# Nanobody variants against a DUF3842 family protein

Target, a DUF3842 family protein from Bacillota: MMITVIDGMGGGLGVKIVSELKKRYASQIKILALGTNSTATAAMKKAGADFAATGENPVVVNCKKATLILGPIAIITPDGLMGEITPRMAEAITLSDAKKILLPSDRCNIDVVSTPRLLNMTELIKELVDRVGEELV

Starting nanobody, numbered sequentially along the chain: QVQLVESGGGLVQAGGSLRLSCAASGSLPRLNIMGWYRQAPGKQRELVAAISVSGLTRYADSVKGRFTISRDNAKNTVYLQMNSLKPGDTAVYYCNLLNVSSSGQRNYWGQGTQVTVSS

Computed backbone of the complex, before any changes:
């Protein structure tokens, strides 16, 4: 199963997602990392992504074929990730048939993961990766 | 607050055509996706077609090649041209606007328009 991870800026969140996915599901999955910039892309590739690409057009093209998209909620937010998410990127991700499992941001009091609780980012990533396991069956 | 007004539904024979329109008004977000969902009695509401402000489109497999979605951004209006209609296309068609904002995503729905395709 191909899992798409989208991130930008320094790629820190994407790296944690990629690392935890590979730790748990290794040979069951392949990971496509899509970075808004080359720093994020390279970081996710180093973390274990099987394929990686940078920029708007790779996001538009690959989201059409995606089945599962992971990342921060900012990837569907207009001008998210300090403006690195272009409007066309956000549109392509939102239009995709893929299921989106996204991590929350400080700008939203409603948790996209739908579990109202006081969790740190490490716990949120583990929960996200648990939900990925539900899609592998 | 967004309001959606649909028009263009009705009764048509199989093989015929209809054009649906939906005008959006109110406080529209710059980034939005407009489209059409349909629901037949006893079935779940399903996507028919959607189009982004920049023109990216998505179609249900069952309507590809027969239906065309387009939009006029100046009028905030979306159109669904439905050709080669089949009895299985009979449903209530709902206009949808998906607001993409810094506070998340929200759907806005029209009241629906009936499309009936007789054999």
């Amino acid at each position: 199963m191909m899992i798409t991870v989208i991130d930008g800026m320094g790629g820190g969140l994407g790296v944690k997602i990629v690392s935890e996915l590979k730790k748990r599901y290794a040979s069951q999955i392949k990971i496509l990392a899509l970075g808004t910039n080359s720093t994020a892309t390279a970081a996710m590739k180093k973390a274990g992504a099987d394929f990686a690409a940078t920029g708007e057009n790779p996001v538009v093209v690959n989201c059409k074929k995606a089945t599962l998209i992971l990342g921060p909620i900012a990837i569907i937010t207009p001008d998210g990730l300090m403006g690195e998410i272009t409007p066309r990127m956000a549109e392509a991700i939102t239009l995709s048939d893929a299921k989106k499992i996204l991590l929350p941001s400080d700008r939203c009091n409603i948790d996209v993961v739908s579990t109202p609780r006081l969790l740190n980012m490490t716990e949120l990533i583990k929960e996200l990766v648990d939900r990925v396991g539900e899609e592998l069956v | 607050q967004v309001q959606l007004v649909e028009s263009g539904g009705g009764l048509v024979q199989a093989g015929g055509s209809l054009r649906l329109s939906c005008a959006a008004s109110g406080s529209l977000p710059r980034l939005n996706i407009m489209g059409w969902y349909r629901q037949a009695p006893g079935k779940q509401r399903e996507l028919v077609a959607a189009i982004s402000v920049s023109g990216l489109t998505r179609y249900a497999d069952s309507v590809k090649g027969r239906f065309t979605i387009s939009r006029d951004n100046a009028k905030n209006t979306v159109y669904l041209q439905m050709n080669s209609l089949k009895p299985g296309d009979t449903a209530v068609y709902y206009c949808n606007l998906l607001n993409v904002s810094s506070s998340g995503q929200r759907n806005y729905w029209g009241q629906g328009t009936q499309v009936t395709v007789s054999s």

None of these nanobodies was made or assayed, so all structures and binding effects are predictions.

## 1. S54H and Q105I

Variant S54H/Q105I gave a large loss in predicted affinity against the starting design, the initial reference. In CDR2, S54 had hydrogen-bonded to target R88 and E91; in CDR3, Q105 had hydrogen-bonded to target T94. The variant could not be placed reliably. Histidine may have crowded the serine's site, but the two effects were not separated.

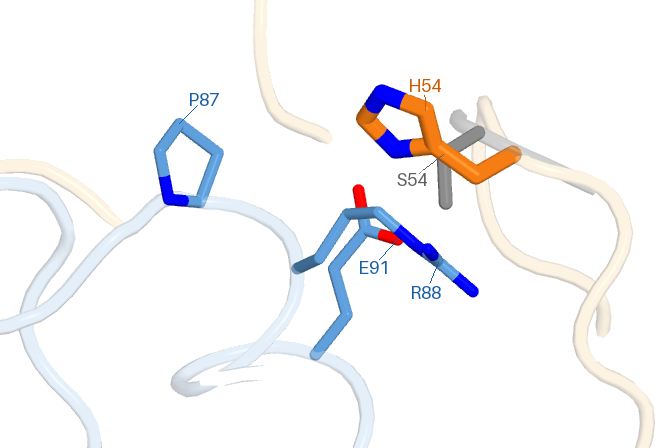
S54H near target P87, R88 and E91, with the old side chain gray, the new one orange and target residues blue. In every panel, a dashed line is a polar contact in that particular model; the description keeps to bonds found in a majority of the models.

## 2. I33E and S54N

When I33E and S54N entered the reference, modelled binding weakened sharply. I33 in CDR1 had packed against target T94 and L95, and no dependable pose remained. Glutamate would bring charge to a largely nonpolar contact, while asparagine might not reproduce the short hydrogen-bonding reach of S54.

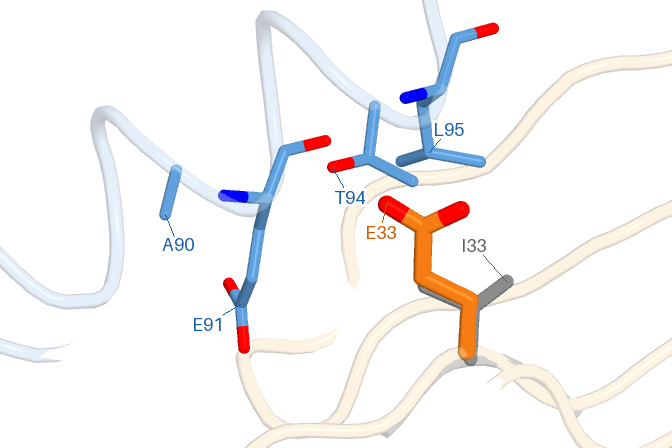
I33E overlaid on the earlier pose, near target E91, T94 and L95.

## 3. S54L and R58K

The S54L/R58K variant was predicted to be a far worse binder. R58 in CDR2 had formed a salt bridge with target D97 and a hydrogen bond to the target L95 backbone. The new binding mode was unresolved. Leucine removed the serine hydroxyl, and lysine kept the charge but lacked arginine's broad hydrogen-bonding group.

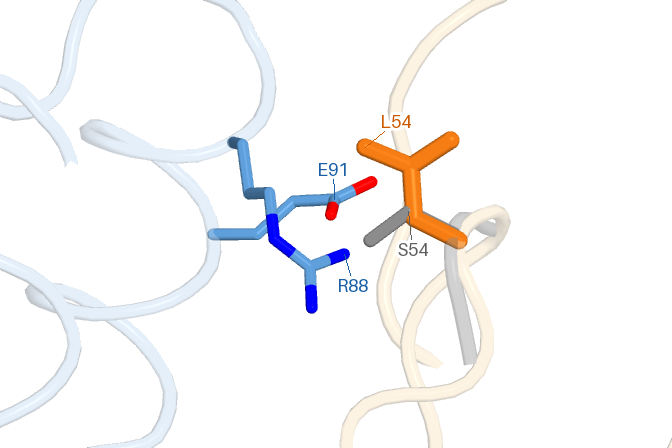
S54L overlaid on the earlier pose, beside target R88 and E91.

## 4. R30M

R30M lowered predicted affinity. R30 in CDR1 had only grazed target P78 and D79, yet the methionine variant had no trustworthy pose. Losing a positive charge near the aspartate may have mattered more than that light contact suggested.

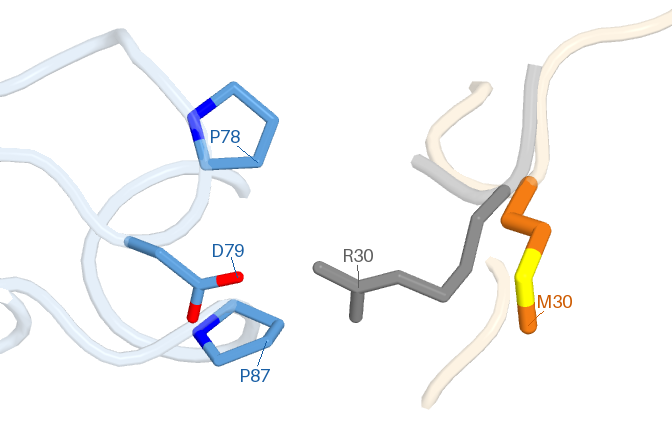
R30M near target P78, D79 and P87.

## 5. I33L

With I33L in the reference, computed binding became much weaker. The isoleucine's packing against target T94 and L95 gave way to an uncertain placement. Leucine is equally large and similarly hydrophobic, so the site probably depended on isoleucine's branching close to the backbone.

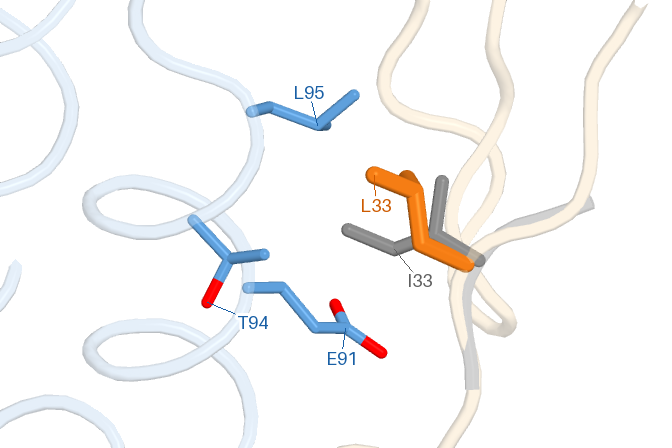
I33L overlaid on the earlier pose, near target E91, T94 and L95.

## 6. S102A and Q105A

S102A/Q105A was predicted to be a better binder and became the reference. In CDR3, position 102 traded a faint contact with target T77 for one with I73, and A105 lost the hydrogen bond to target T94, which was evidently dispensable. Binder L31 left target P87 and gained packing on A90 and T94. Smaller side chains may have let the loops settle differently, though neither mutation was tried alone.

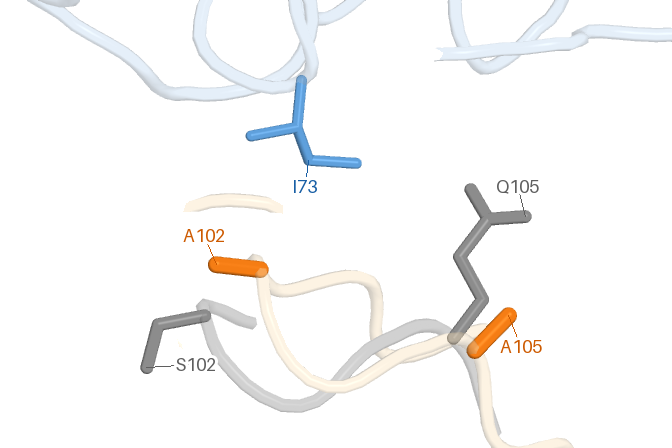
S102A and Q105A with target I73, the old binder overlaid on the new pose.

## 7. L56I

Variant L56I showed a loss in predicted affinity. L56 in CDR2 had packed against target R88, E91 and A92; isoleucine kept R88 and A92, lost E91 and reached V60 and L95. Binder S54 and V100 gained packing on target R88 and A90, respectively, while L31 moved from A90 and T94 back to P87. The altered branching may have shifted the fit in a way the new contacts could not offset.

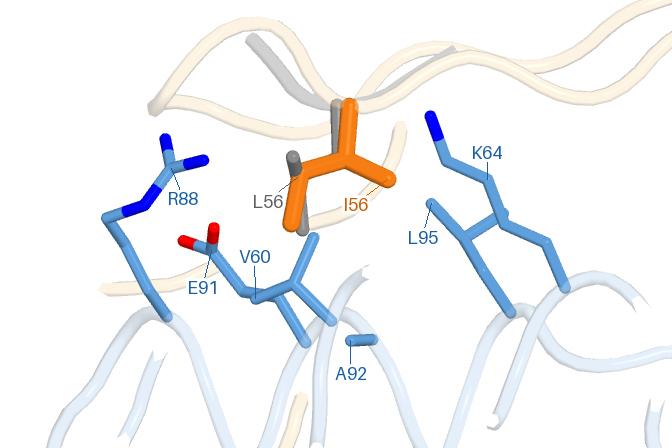
L56I among target V60, R88, E91, A92 and L95.

## 8. V53M and L98F

Introducing V53M and L98F greatly weakened predicted binding. V53 in CDR2 had brushed target E91, and L98 in CDR3 had brushed T94. No clear pose emerged. The rigid phenyl ring may have lacked room, but such slight contacts explained little.

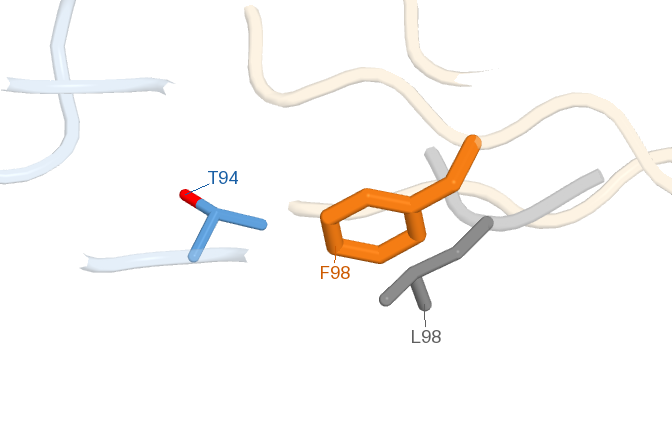
L98F beside target T94.

## 9. L31N and A50W

L31N/A50W was modelled as a much poorer binder. L31 in CDR1 had packed on target P78, A90 and T94, while A50 in CDR2 sat at the edge of L95. The variant's position was uncertain. A polar amide on the hydrophobic patch, or a bulky indole replacing a methyl group, could each have been responsible.

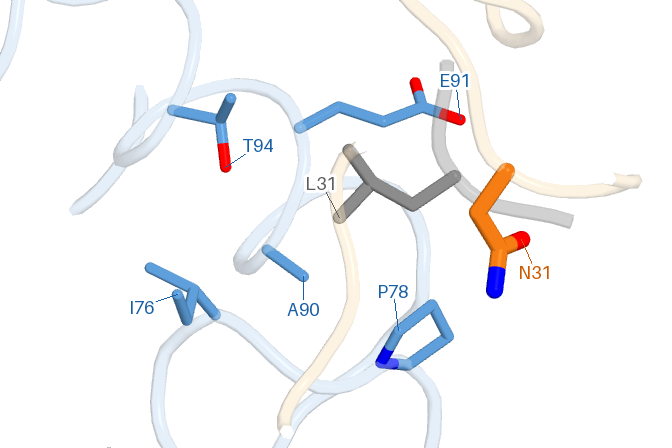
L31N overlaid on the earlier pose, near target I76, P78, A90 and T94.

## 10. L56R and T57V

For L56R/T57V, predicted affinity fell steeply. L56 had lain against target R88, E91 and A92, and its CDR2 neighbor T57 had only skimmed L95. No reliable complex was obtained. Arginine probably fitted the leucine site poorly and would bring like charge near target R88, although T57V may have contributed.

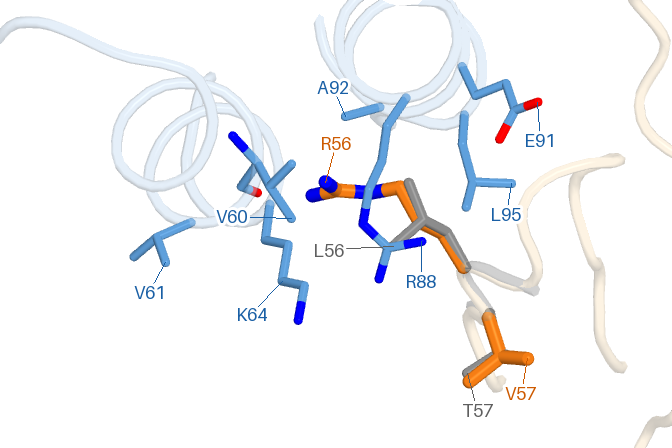
L56R and T57V overlaid on the earlier pose, near target V60, R88, A92 and L95.

## 11. P29F and A105P

When P29F and A105P were added, modelled binding deteriorated severely. Neither P29 in CDR1 nor A105 in CDR3 had held a steady target contact, and the variant lacked a credible pose. An aromatic ring in one loop or a restrictive proline in the other may have changed loop shape.

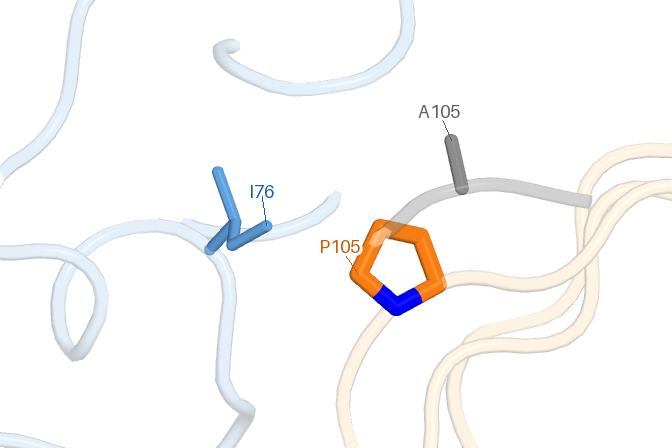
A105P near target I76.

## 12. S52H and L56R

S52H/L56R was expected to bind far worse. S52 in CDR2 had packed against target E91 and hydrogen-bonded to it, while L56 covered R88, E91 and A92. The pose became indeterminate. Histidine may have crowded the glutamate, but L56R had already appeared in an unfavorable pair, leaving the cost of S52H unknown.

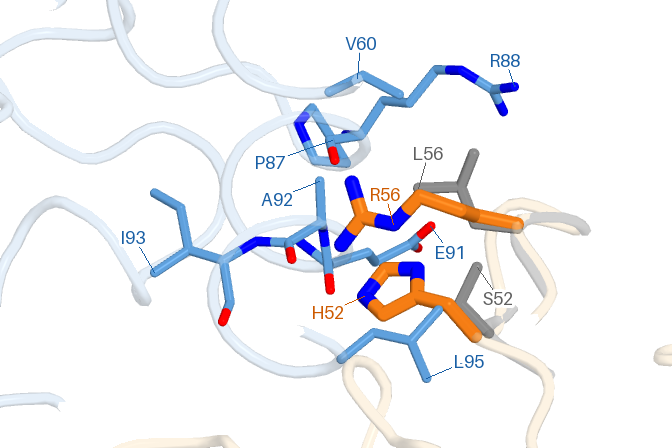
L56R and S52H overlaid on the earlier pose, near target R88, E91 and A92.

## 13. V53R and N107H

Variant V53R/N107H gained predicted affinity and became the reference. R53, like the valine, only grazed target E91, and CDR3 position 107 had no persistent target contact before or after. Attraction between arginine and the glutamate was plausible, but no salt bridge appeared and neither mutation could be credited individually.

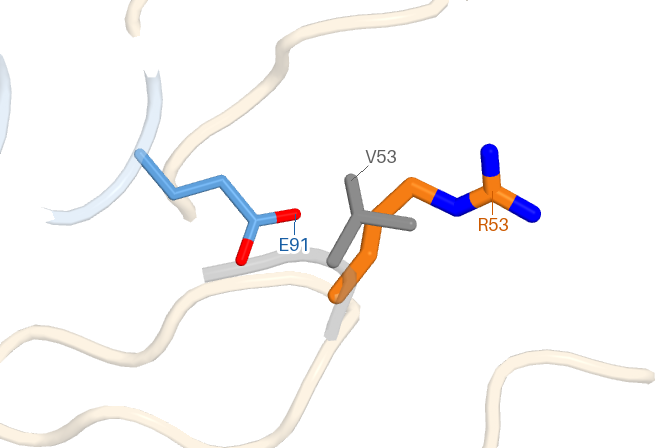
V53R beside target E91.

## 14. L56F and A102V

Once L56F and A102V were introduced, computed binding was far weaker. L56 had rested on target R88, E91 and A92, and A102 had lightly touched I73. The variant found no well-defined placement. As with the other replacements at position 56, a departure from leucine's shape was a likely cause, though the larger valine could also have interfered.

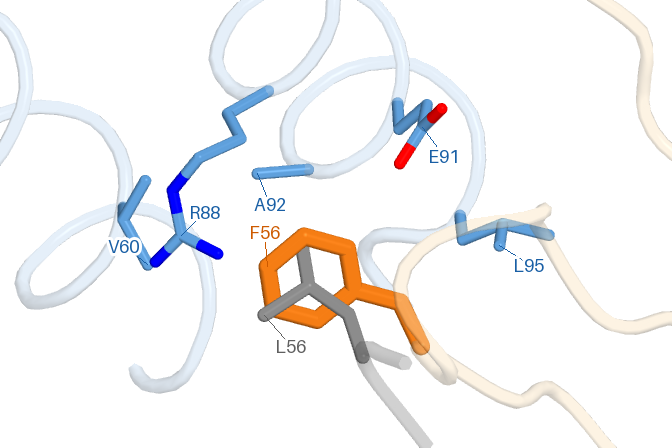
L56F among target V60, R88, E91, A92 and L95.

## 15. P29L

P29L was predicted to be a better binder and was carried forward. Neither side chain contacted the target consistently, and binder V100 lost its packing on target I76 and T94, so the contacts did not explain the gain. Releasing the proline constraint may have helped CDR1; if so, that benefit had been outweighed in P29F/A105P.

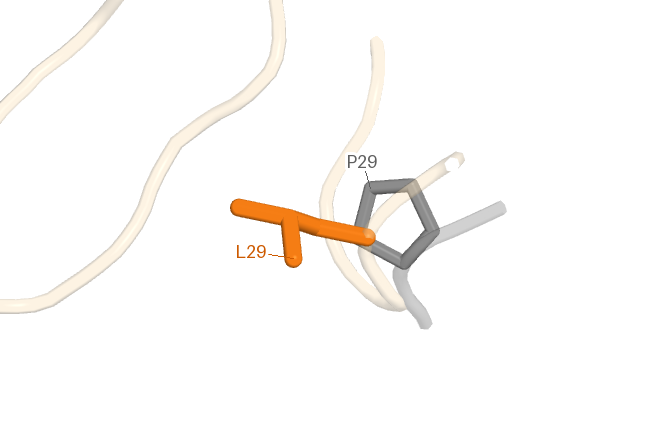
P29L, with no target residue close enough to be drawn.

## 16. R30L

R30L reduced predicted affinity. In this reference, R30 packed on target P78 and formed a salt bridge with D79. Leucine kept the packing but lost the salt bridge. Together with R30M, this suggested that the positive charge mattered.

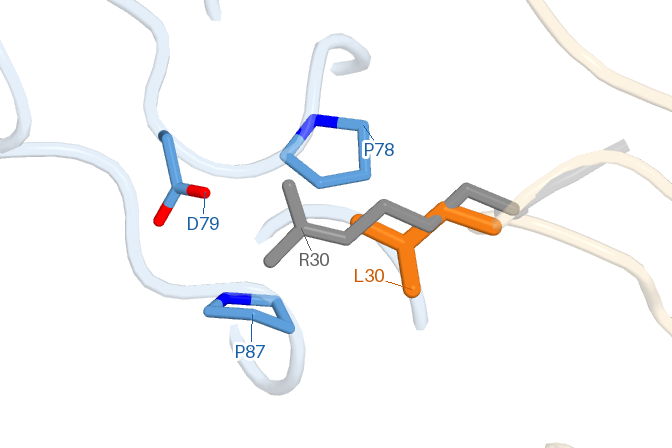
R30L near target P78, D79 and P87.

## 17. R58H and L98D

Adding R58H and L98D to the reference weakened modelled binding greatly. R58 had engaged the target L95 backbone and D97, while L98 had marginally contacted T94. The variant could not be positioned with confidence. Shorter, mostly neutral histidine would struggle to maintain the salt bridge, and aspartate put charge at a formerly hydrophobic position; either could have hurt.

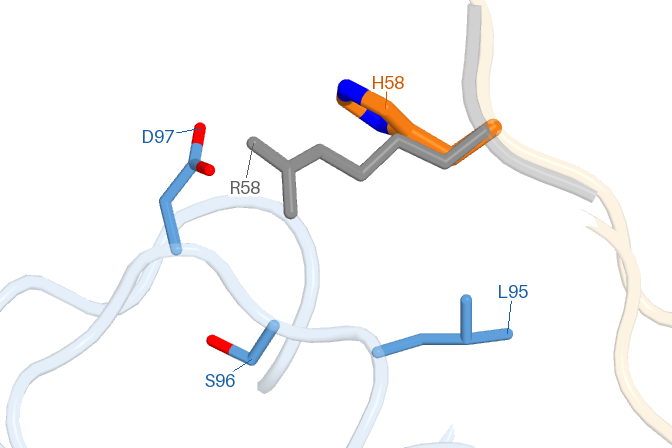
R58H overlaid on the earlier pose, near target L95, S96 and D97.

## Final design and target preferences

The best design carried P29L, V53R, S102A, Q105A and N107H. It was predicted to bind far better than the start, with moderate confidence in its interface.

Final sequence: QVQLVESGGGLVQAGGSLRLSCAASGSLLRLNIMGWYRQAPGKQRELVAAISRSGLTRYADSVKGRFTISRDNAKNTVYLQMNSLKPGDTAVYYCNLLNVSASGARHYWGQGTQVTVSS

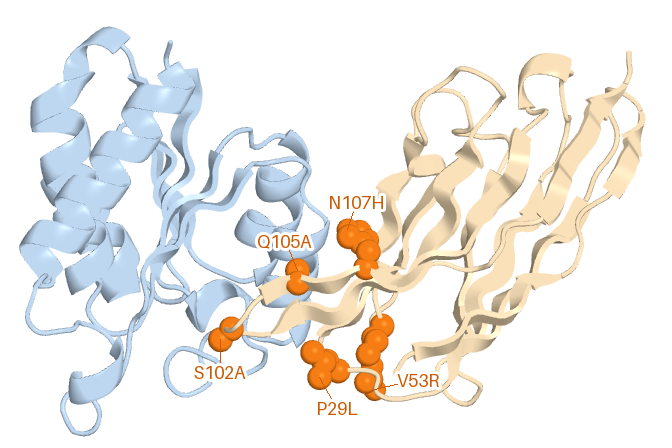
The final complex, with the target pale blue, the binder pale orange and side chains that differ from the start as orange spheres.

The predictions favored small hydroxyl side chains at binder S52 and S54, both hydrogen-bonding to target E91, with S54 also reaching R88. Hydrophobic residues surrounded them: binder L31 on target I76, P78, A90 and E91, I33 on L95, and L56 on R88, E91 and A92. Arginines paired with the target's loop aspartates, binder R30 with D79 and R58 with D97. The gains all came from peripheral positions.

Single mutations argued against swapping leucine and isoleucine at binder positions 33 and 56, or removing the charge at 30. Paired mutations suggested, less firmly, avoiding larger residues at 52 and 54, a polar residue at 31, and replacements for R58.